# Editing a nanobody against a VOC domain-containing protein

The target is a VOC domain-containing protein: MKLNQVTVSVTDYGAAVDFYTRLGLRQIVDAPPRYARFETPSGETFSIHLADEVGSSTTVYFEVEDVDAFVAALDLPLAEAPADQDWLWREARLADPSGNIVCIYHAGDNRRFPPWRIGD

The starting nanobody, numbered sequentially like the target: QVQLVESGGGLVQAGGSLRLSCAASGSSSRSYIMGWYRQAPGKQRELVAAIGSDGKTQYADSVKGRFTISRDNAKNTVYLQMNSLKPGDTAVYYCNLLVLFGGGNKQYWGQGTQVTVSS

A model of the two together, with the target as the first chain:
Amino acid sequence: MKLNQVTVSVTDYGAAVDFYTRLGLRQIVDAPPRYARFETPSGETFSIHLADEVGSSTTVYFEVEDVDAFVAALDLPLAEAPADQDWLWREARLADPSGNIVCIYHAGDNRRFPPWRIGD
Amino acid sequence: QVQLVESGGGLVQAGGSLRLSCAASGSSSRSYIMGWYRQAPGKQRELVAAIGSDGKTQYADSVKGRFTISRDNAKNTVYLQMNSLKPGDTAVYYCNLLVLFGGGNKQYWGQGTQVTVSS
């Protein structure tokens, strides 16, 4: 089983395409005005769907090697600057033009194997 | 309670200028984005400009070079300087505040202010 595709609702198709392209995703499907799909450099997919309102409190996470360098190079406003978290991840947060939260993070082994991992 | 108070809208001739203000009260989270959106009759609400907690900005292509978003952190106030206005800029302009908190987020919207650009 692989979790390798996420879809978010957006209220402004053109602005959303611009945002995710500036974030570093490559657009691979363009079905305006309602749908676009992107891929990460590692081959995961992410899509947007036009809707009347932004949905839930879901946050989409994109892992990078160096959070500080990555966001310093972005031409996009941050909601939250890079910071180390109590769960041993380094994170920065943005919002897309529709208000969807995007987290740029680095966790290394702590993504799957934190010290408090349940089980053996 | 978070409140957003907008001001500065009105009627202006094409080529003119307006400055919108939006003051946020009731929350002082340091993890936020403030912005301006607009909605013309029969159209979807669209981003006009946003400013992050880091001071970086984003603009819609249709307003880039004409509009400037800025922020006064001491007053929790965002401004939109709108220059070289066109009839196509006519819309209701809404202030938006997006706040991050404990694993979640919340958006707040102002009541909207009418901007009308006559030719």

All structures and binding outcomes here come from computational prediction, not measurement.

## Round 1: Q58E+N105L

Q58E+N105L is predicted to lower affinity sharply. In the starting design, our first reference, Q58 in CDR2 rests against target P77 and N105 in CDR3 against target I101. The variant cannot be placed reliably, so contacts can't tell us which edit is responsible.

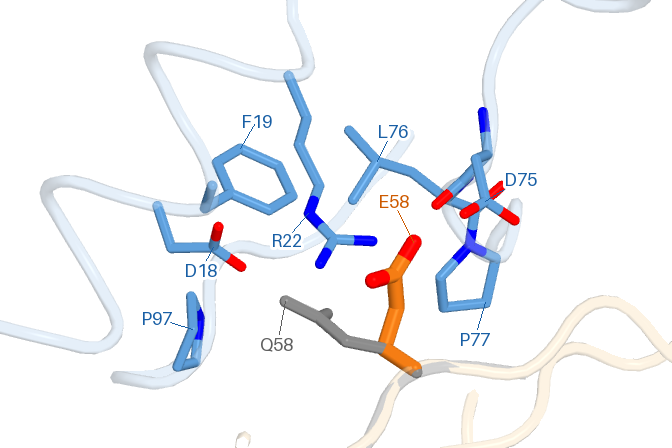
Q58E overlaid on the reference pose near target R22 and P77, with the old side chain gray, the new one orange and the target blue. Here and below, any dashes link polar atoms that lie close in one sampled model; the description keeps to bonds found in a majority of the models.

## Round 2: R30F+T57L

With R30F+T57L, the modelled complex seems much more loosely bound. Binder R30, in CDR1, only grazes target A79, while binder T57, in CDR2, skims target D75 and P77. The variant has no dependable pose, and such faint contacts don't explain the drop.

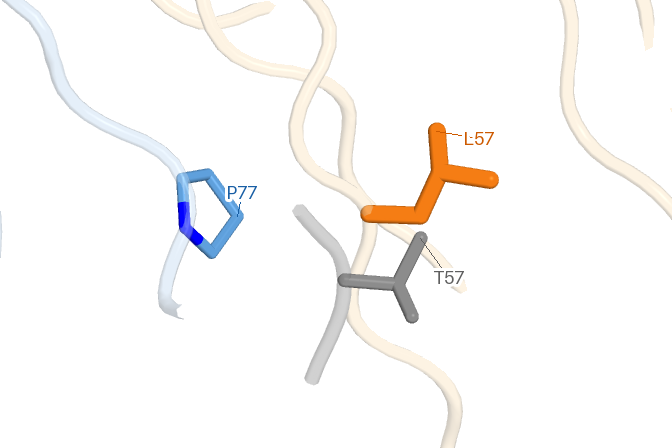
T57L beside target P77.

## Round 3: I33V+N105L

Bearing I33V+N105L, the binder is expected to bind far less strongly. I33 in CDR1 nestles against target L78, A79 and A95, and valine offers that nonpolar patch one carbon fewer. But the pose is uncertain, and replacing N105 beside target I101 could equally be the cause.

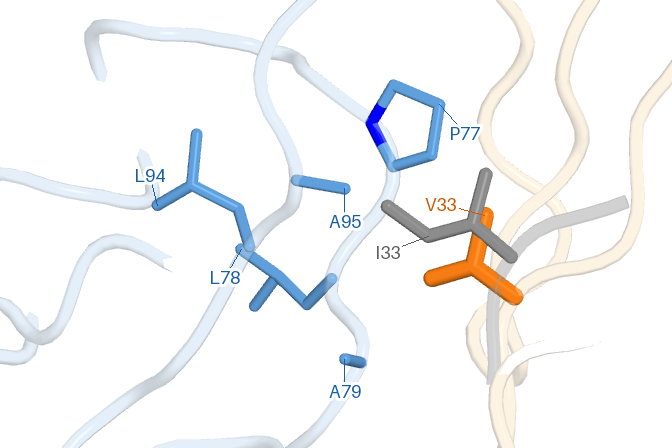
I33V among target L78, A79 and A95.

## Round 4: L100N+Q107L

The L100N+Q107L variant is a much weaker predicted binder than the reference. In CDR3, L100 lies against target A79, R93 and I101, and Q107 hydrogen-bonds to the backbone of target S98. The edits put a polar group in a greasy spot and remove a hydrogen-bonding side chain. Either might hurt, though there is no trustworthy pose to check.

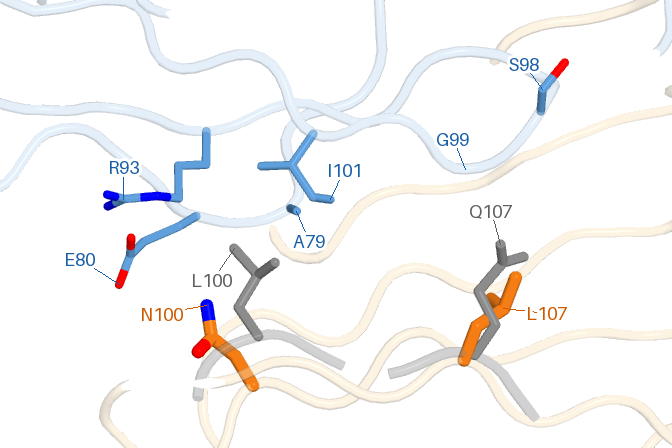
L100N and Q107L overlaid on the reference pose near target A79, R93, S98 and I101.

## Round 5: R30K+Q58N

R30K+Q58N is a keeper: it is predicted to bind better and becomes the reference. K30 grazes target A79 just as arginine did. The shorter N58 keeps its contact with target P77 and adds a hydrogen bond to target R22, a plausible but unisolated source of the gain.

Elsewhere, binder N105 gains a hydrogen bond to the backbone of target S56, while binder K56 loses one to target A72.

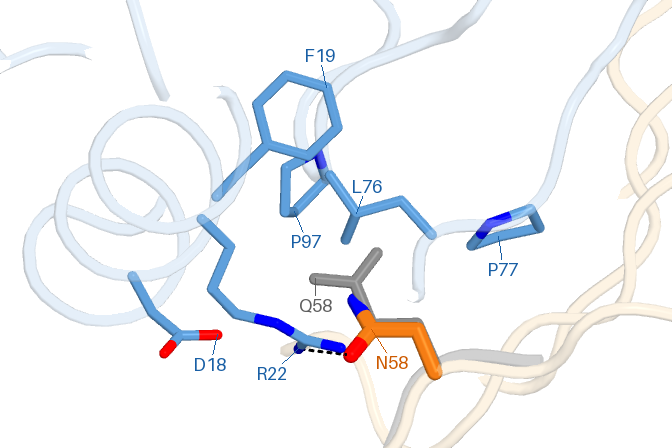
Q58N near target R22 and P77.

## Round 6: S31R+G103Q

The target is predicted to associate more readily with S31R+G103Q, and both edits carry forward. In CDR1, S31's hydrogen bond to target E80 gives way to a salt bridge from R31, despite the like charge of target R93 nearby. In CDR3, G103 had no lasting contact, whereas Q103 hydrogen-bonds to that same R93. Either new interaction could account for the improvement.

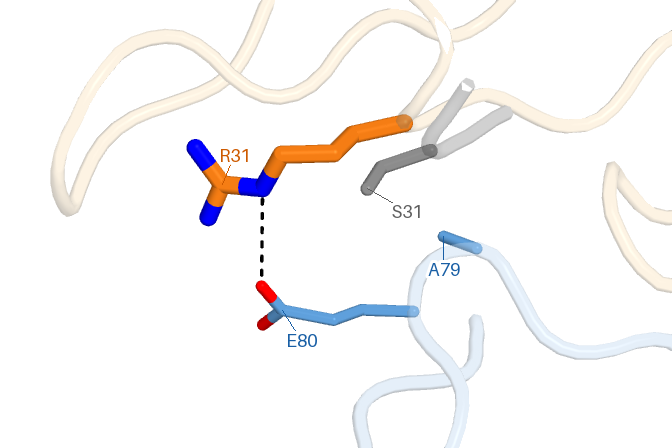
S31R beside target A79 and E80.

## Round 7: S53G+T57N

S53G+T57N comes out as affinity-lowering in the prediction. S53 in CDR2 pairs backbone to backbone with target L78 and also hydrogen-bonds to the main chain at L78 and A79. Glycine merely brushes L78, perhaps because its flexibility loosens the pairing. N57 stays as peripheral as threonine, making position 53 the likelier cause.

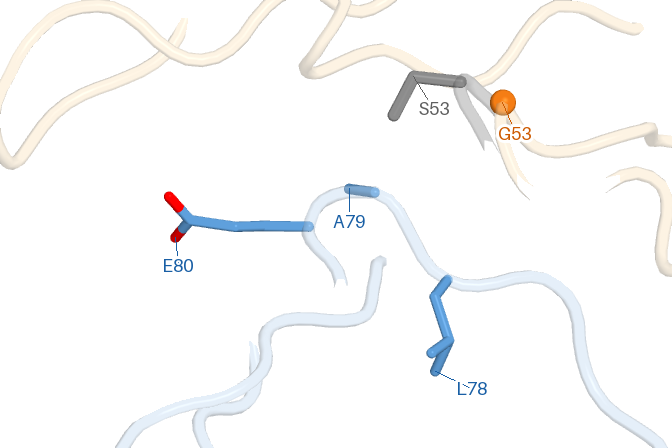
S53G alongside target L78, A79 and E80.

## Round 8: L100F

With L100F, the computed complex seems far less tightly bound. Phenylalanine touches the same target residues as leucine, A79, R93 and I101, so local contacts don't explain the loss. Further away, framework Q44 loses its hydrogen bond to target D12, hinting that the bulkier ring shifts the binder.

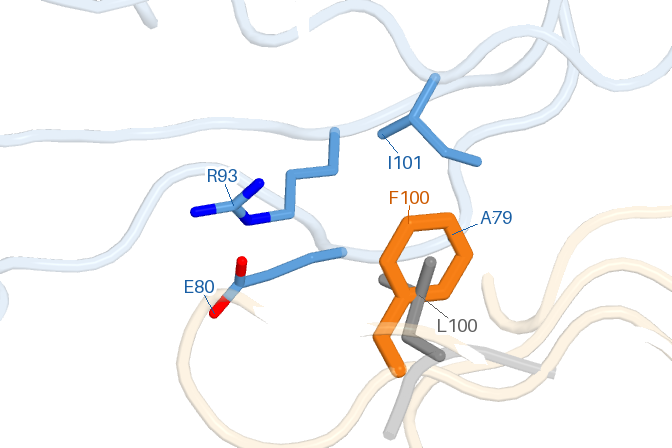
L100F among target A79, R93 and I101.

## Round 9: D54N

Bearing D54N, the binder has essentially unchanged predicted strength, so the reference stays. D54 in CDR2 leans on target L78 and hydrogen-bonds to its backbone. Asparagine does both, adding a bond to the target's L76 backbone and contact with P77. The negative charge appears dispensable, and the extra contacts bring no clear benefit.

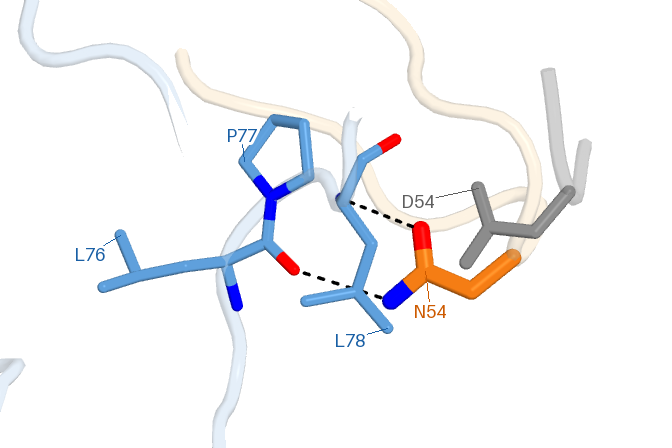
D54N next to target L76, P77 and L78.

## Round 10: T57L

The T57L variant is about level with the reference in predicted binding and is not adopted. Leucine, like threonine, only skims target D75 and P77, so its larger nonpolar surface probably has little to bury. This casts suspicion on R30F, or the combination, in round 2.

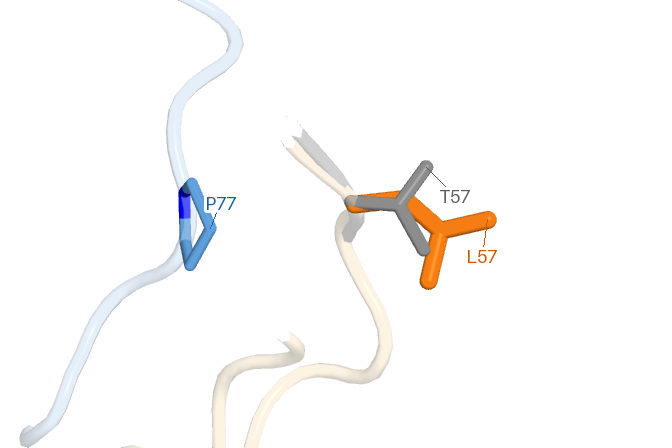
T57L near target P77.

## Round 11: I33T+D54S

I33T+D54S is one to drop, with far worse predicted binding. I33 touches target L78, A79, L94 and A95 in the reference, but the smaller, more polar threonine keeps only A79. S54 loses aspartate's hydrogen bond and hardly reaches target L78. Both edits thin the contact around L78, and their effects can't be separated.

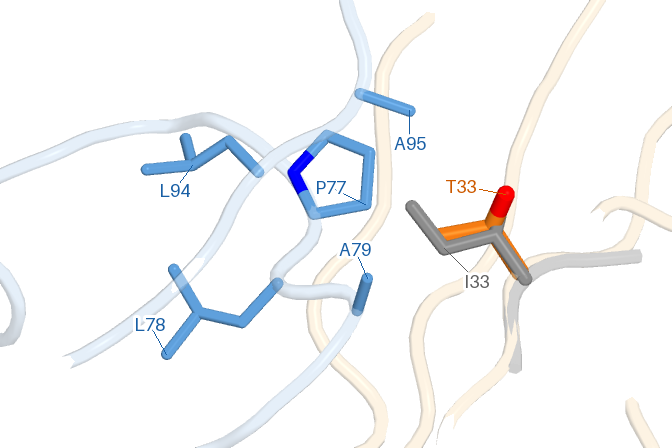
I33T near target L78, A79, L94 and A95.

## Round 12: L100K

The target is expected to associate far less readily with L100K. Lysine gives up leucine's contacts with target A79, R93 and I101 for a salt bridge to E80. Meanwhile, binder R31 loses its own bridge to E80, and binder Y32 its backbone pairing with A79. The new charge seems to displace an existing interaction while leaving nonpolar surface uncovered.

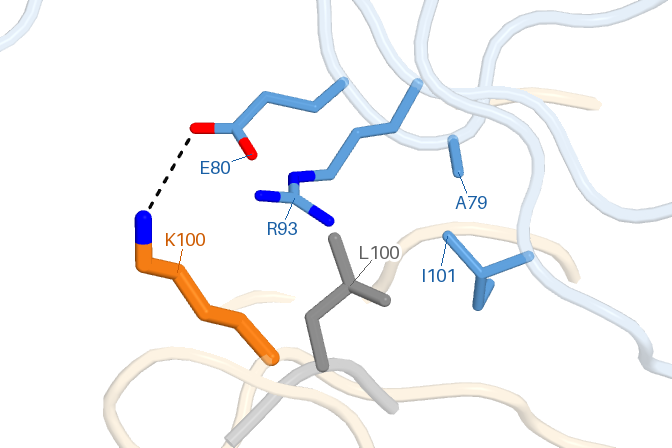
L100K near target A79, E80, R93 and I101.

## Round 13: R31Q+S53Y

R31Q+S53Y registers a large loss of predicted affinity. Q31 forfeits the salt bridge to target E80 and makes no stable contact. Y53 keeps the backbone pairing with target L78 and spreads along L78 to A81, but binder Y32 loses its pairing with A79. The missing charge, crowding by tyrosine, or both could be responsible.

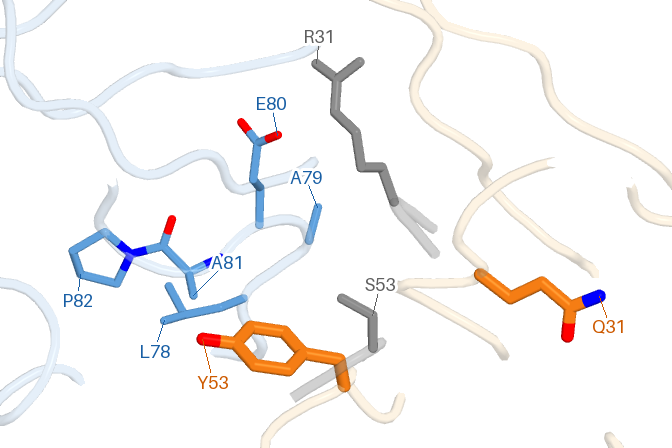
R31Q and S53Y along target L78 to P82.

## Round 14: L100Q

With L100Q, the modelled complex seems much looser. Glutamine retains contact with target R93 but lets go of A79 and I101, which have no polar side chains to partner its amide. Together with phenylalanine and lysine, this suggests position 100 needs both leucine's greasiness and its shape.

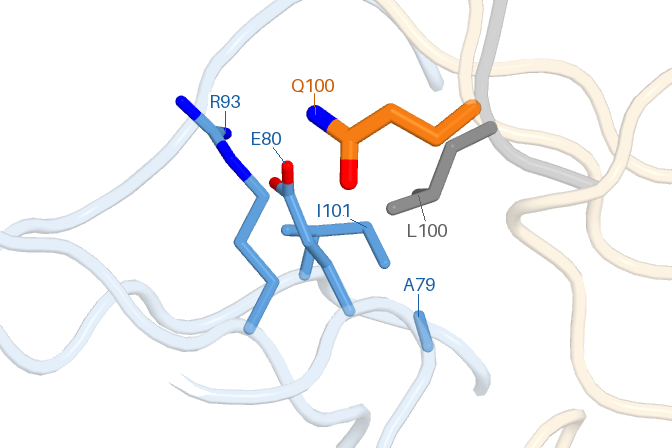
L100Q among target A79, R93 and I101.

## Round 15: S53V

Bearing S53V, the binder is predicted to bind more strongly, and it becomes the reference. Valine loses serine's side-chain hydrogen bonds but preserves the backbone pairing with target L78, and sits snugly against L78, A79 and E80. A compact, branched side chain favors an extended backbone, so it may steady the pairing while burying more surface.

Binder K56 also gains hydrogen bonds to the target backbone at V71, A72 and L74. These appeared in rounds 11 and 13 too, so they don't ensure a gain.

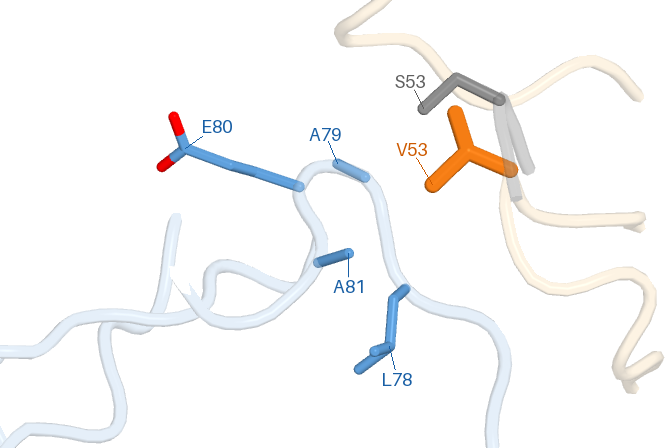
S53V against target L78, A79 and E80.

## Round 16: D54L+Q107W

The D54L+Q107W variant is a weaker predicted binder than the reference. L54 touches target L78 and A81 but cannot make aspartate's hydrogen bond. W107 lies against target S98 and G99, which Q107 by now only grazes. Binder K56 and L98 lose contact with target L76 and G99, respectively. The added bulk may be disturbing neighbors, though neither edit is isolated.

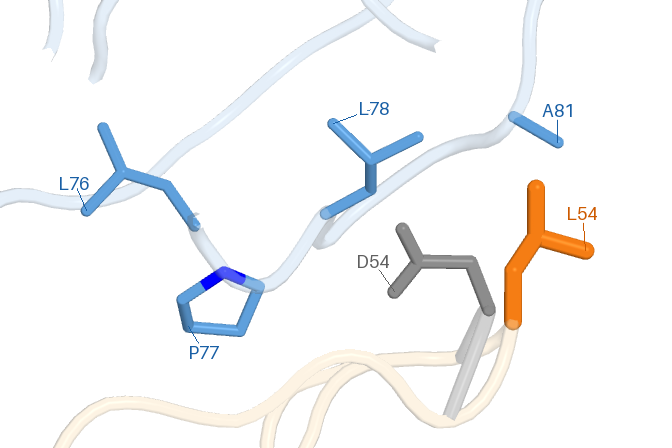
D54L near target L78 and A81.

## Round 17: N105L

N105L is set aside, as its predicted binding is far worse. Leucine still touches target I101 but loses asparagine's hydrogen bond to the backbone of target S56, and binder L98 slips away from target G99. The amide probably helps position CDR3. This edit alone might explain rounds 1 and 3, although their reference lacked that bond.

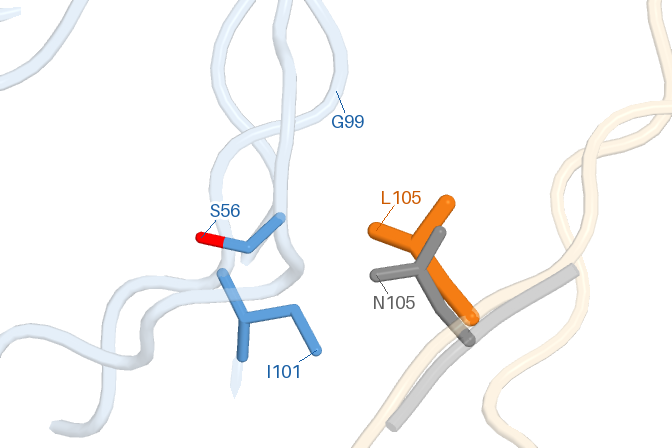
N105L near target S56, G99 and I101.

## What this target wants

The best design is round 15's, carrying R30K+S31R+S53V+Q58N+G103Q. It has a confidently modelled interface and far better predicted binding than the start.

Its sequence: QVQLVESGGGLVQAGGSLRLSCAASGSSSKRYIMGWYRQAPGKQRELVAAIGVDGKTNYADSVKGRFTISRDNAKNTVYLQMNSLKPGDTAVYYCNLLVLFGQGNKQYWGQGTQVTVSS

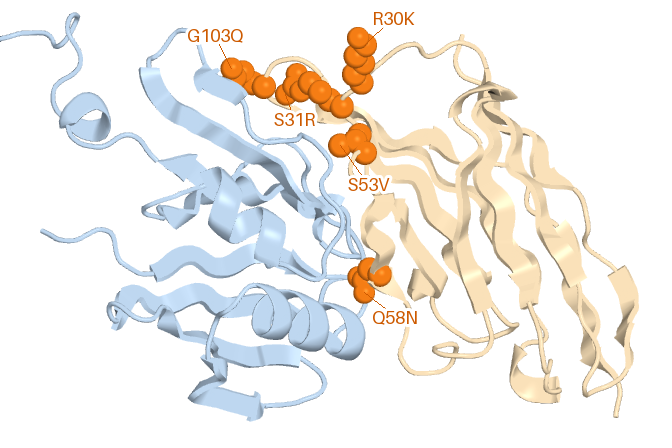
The final complex, with the target pale blue, the binder pale orange and the changed side chains as orange spheres.

The predictions favor a binder that grips the target's L78–E80 loop by its backbone, through Y32 and V53. Compact, nonpolar valine suits position 53, and a small hydrogen-bonding residue, aspartate or asparagine, suits 54. Binder I33, L98 and L100 cover the nonpolar surface around target A79, A95 and I101, while framework Y37 and L47 hold target P97.

Around that core, the predictions favor binder N105 bonding to the backbone of target S56, with K56 reaching the backbone at V71, A72 and L74. Binder R31 opposite target E80 and N58 opposite target R22 also look useful, though each arrived with a second edit. Q103's bond to target R93 does not persist in the final model, and position 57 tolerates leucine without benefit.

The clearest things to avoid are aromatic, charged or polar replacements for L100, and leucine at 105. Paired edits also argue, less firmly, against shrinking I33, putting glycine or tyrosine at 53, or giving up the hydrogen bond at 54.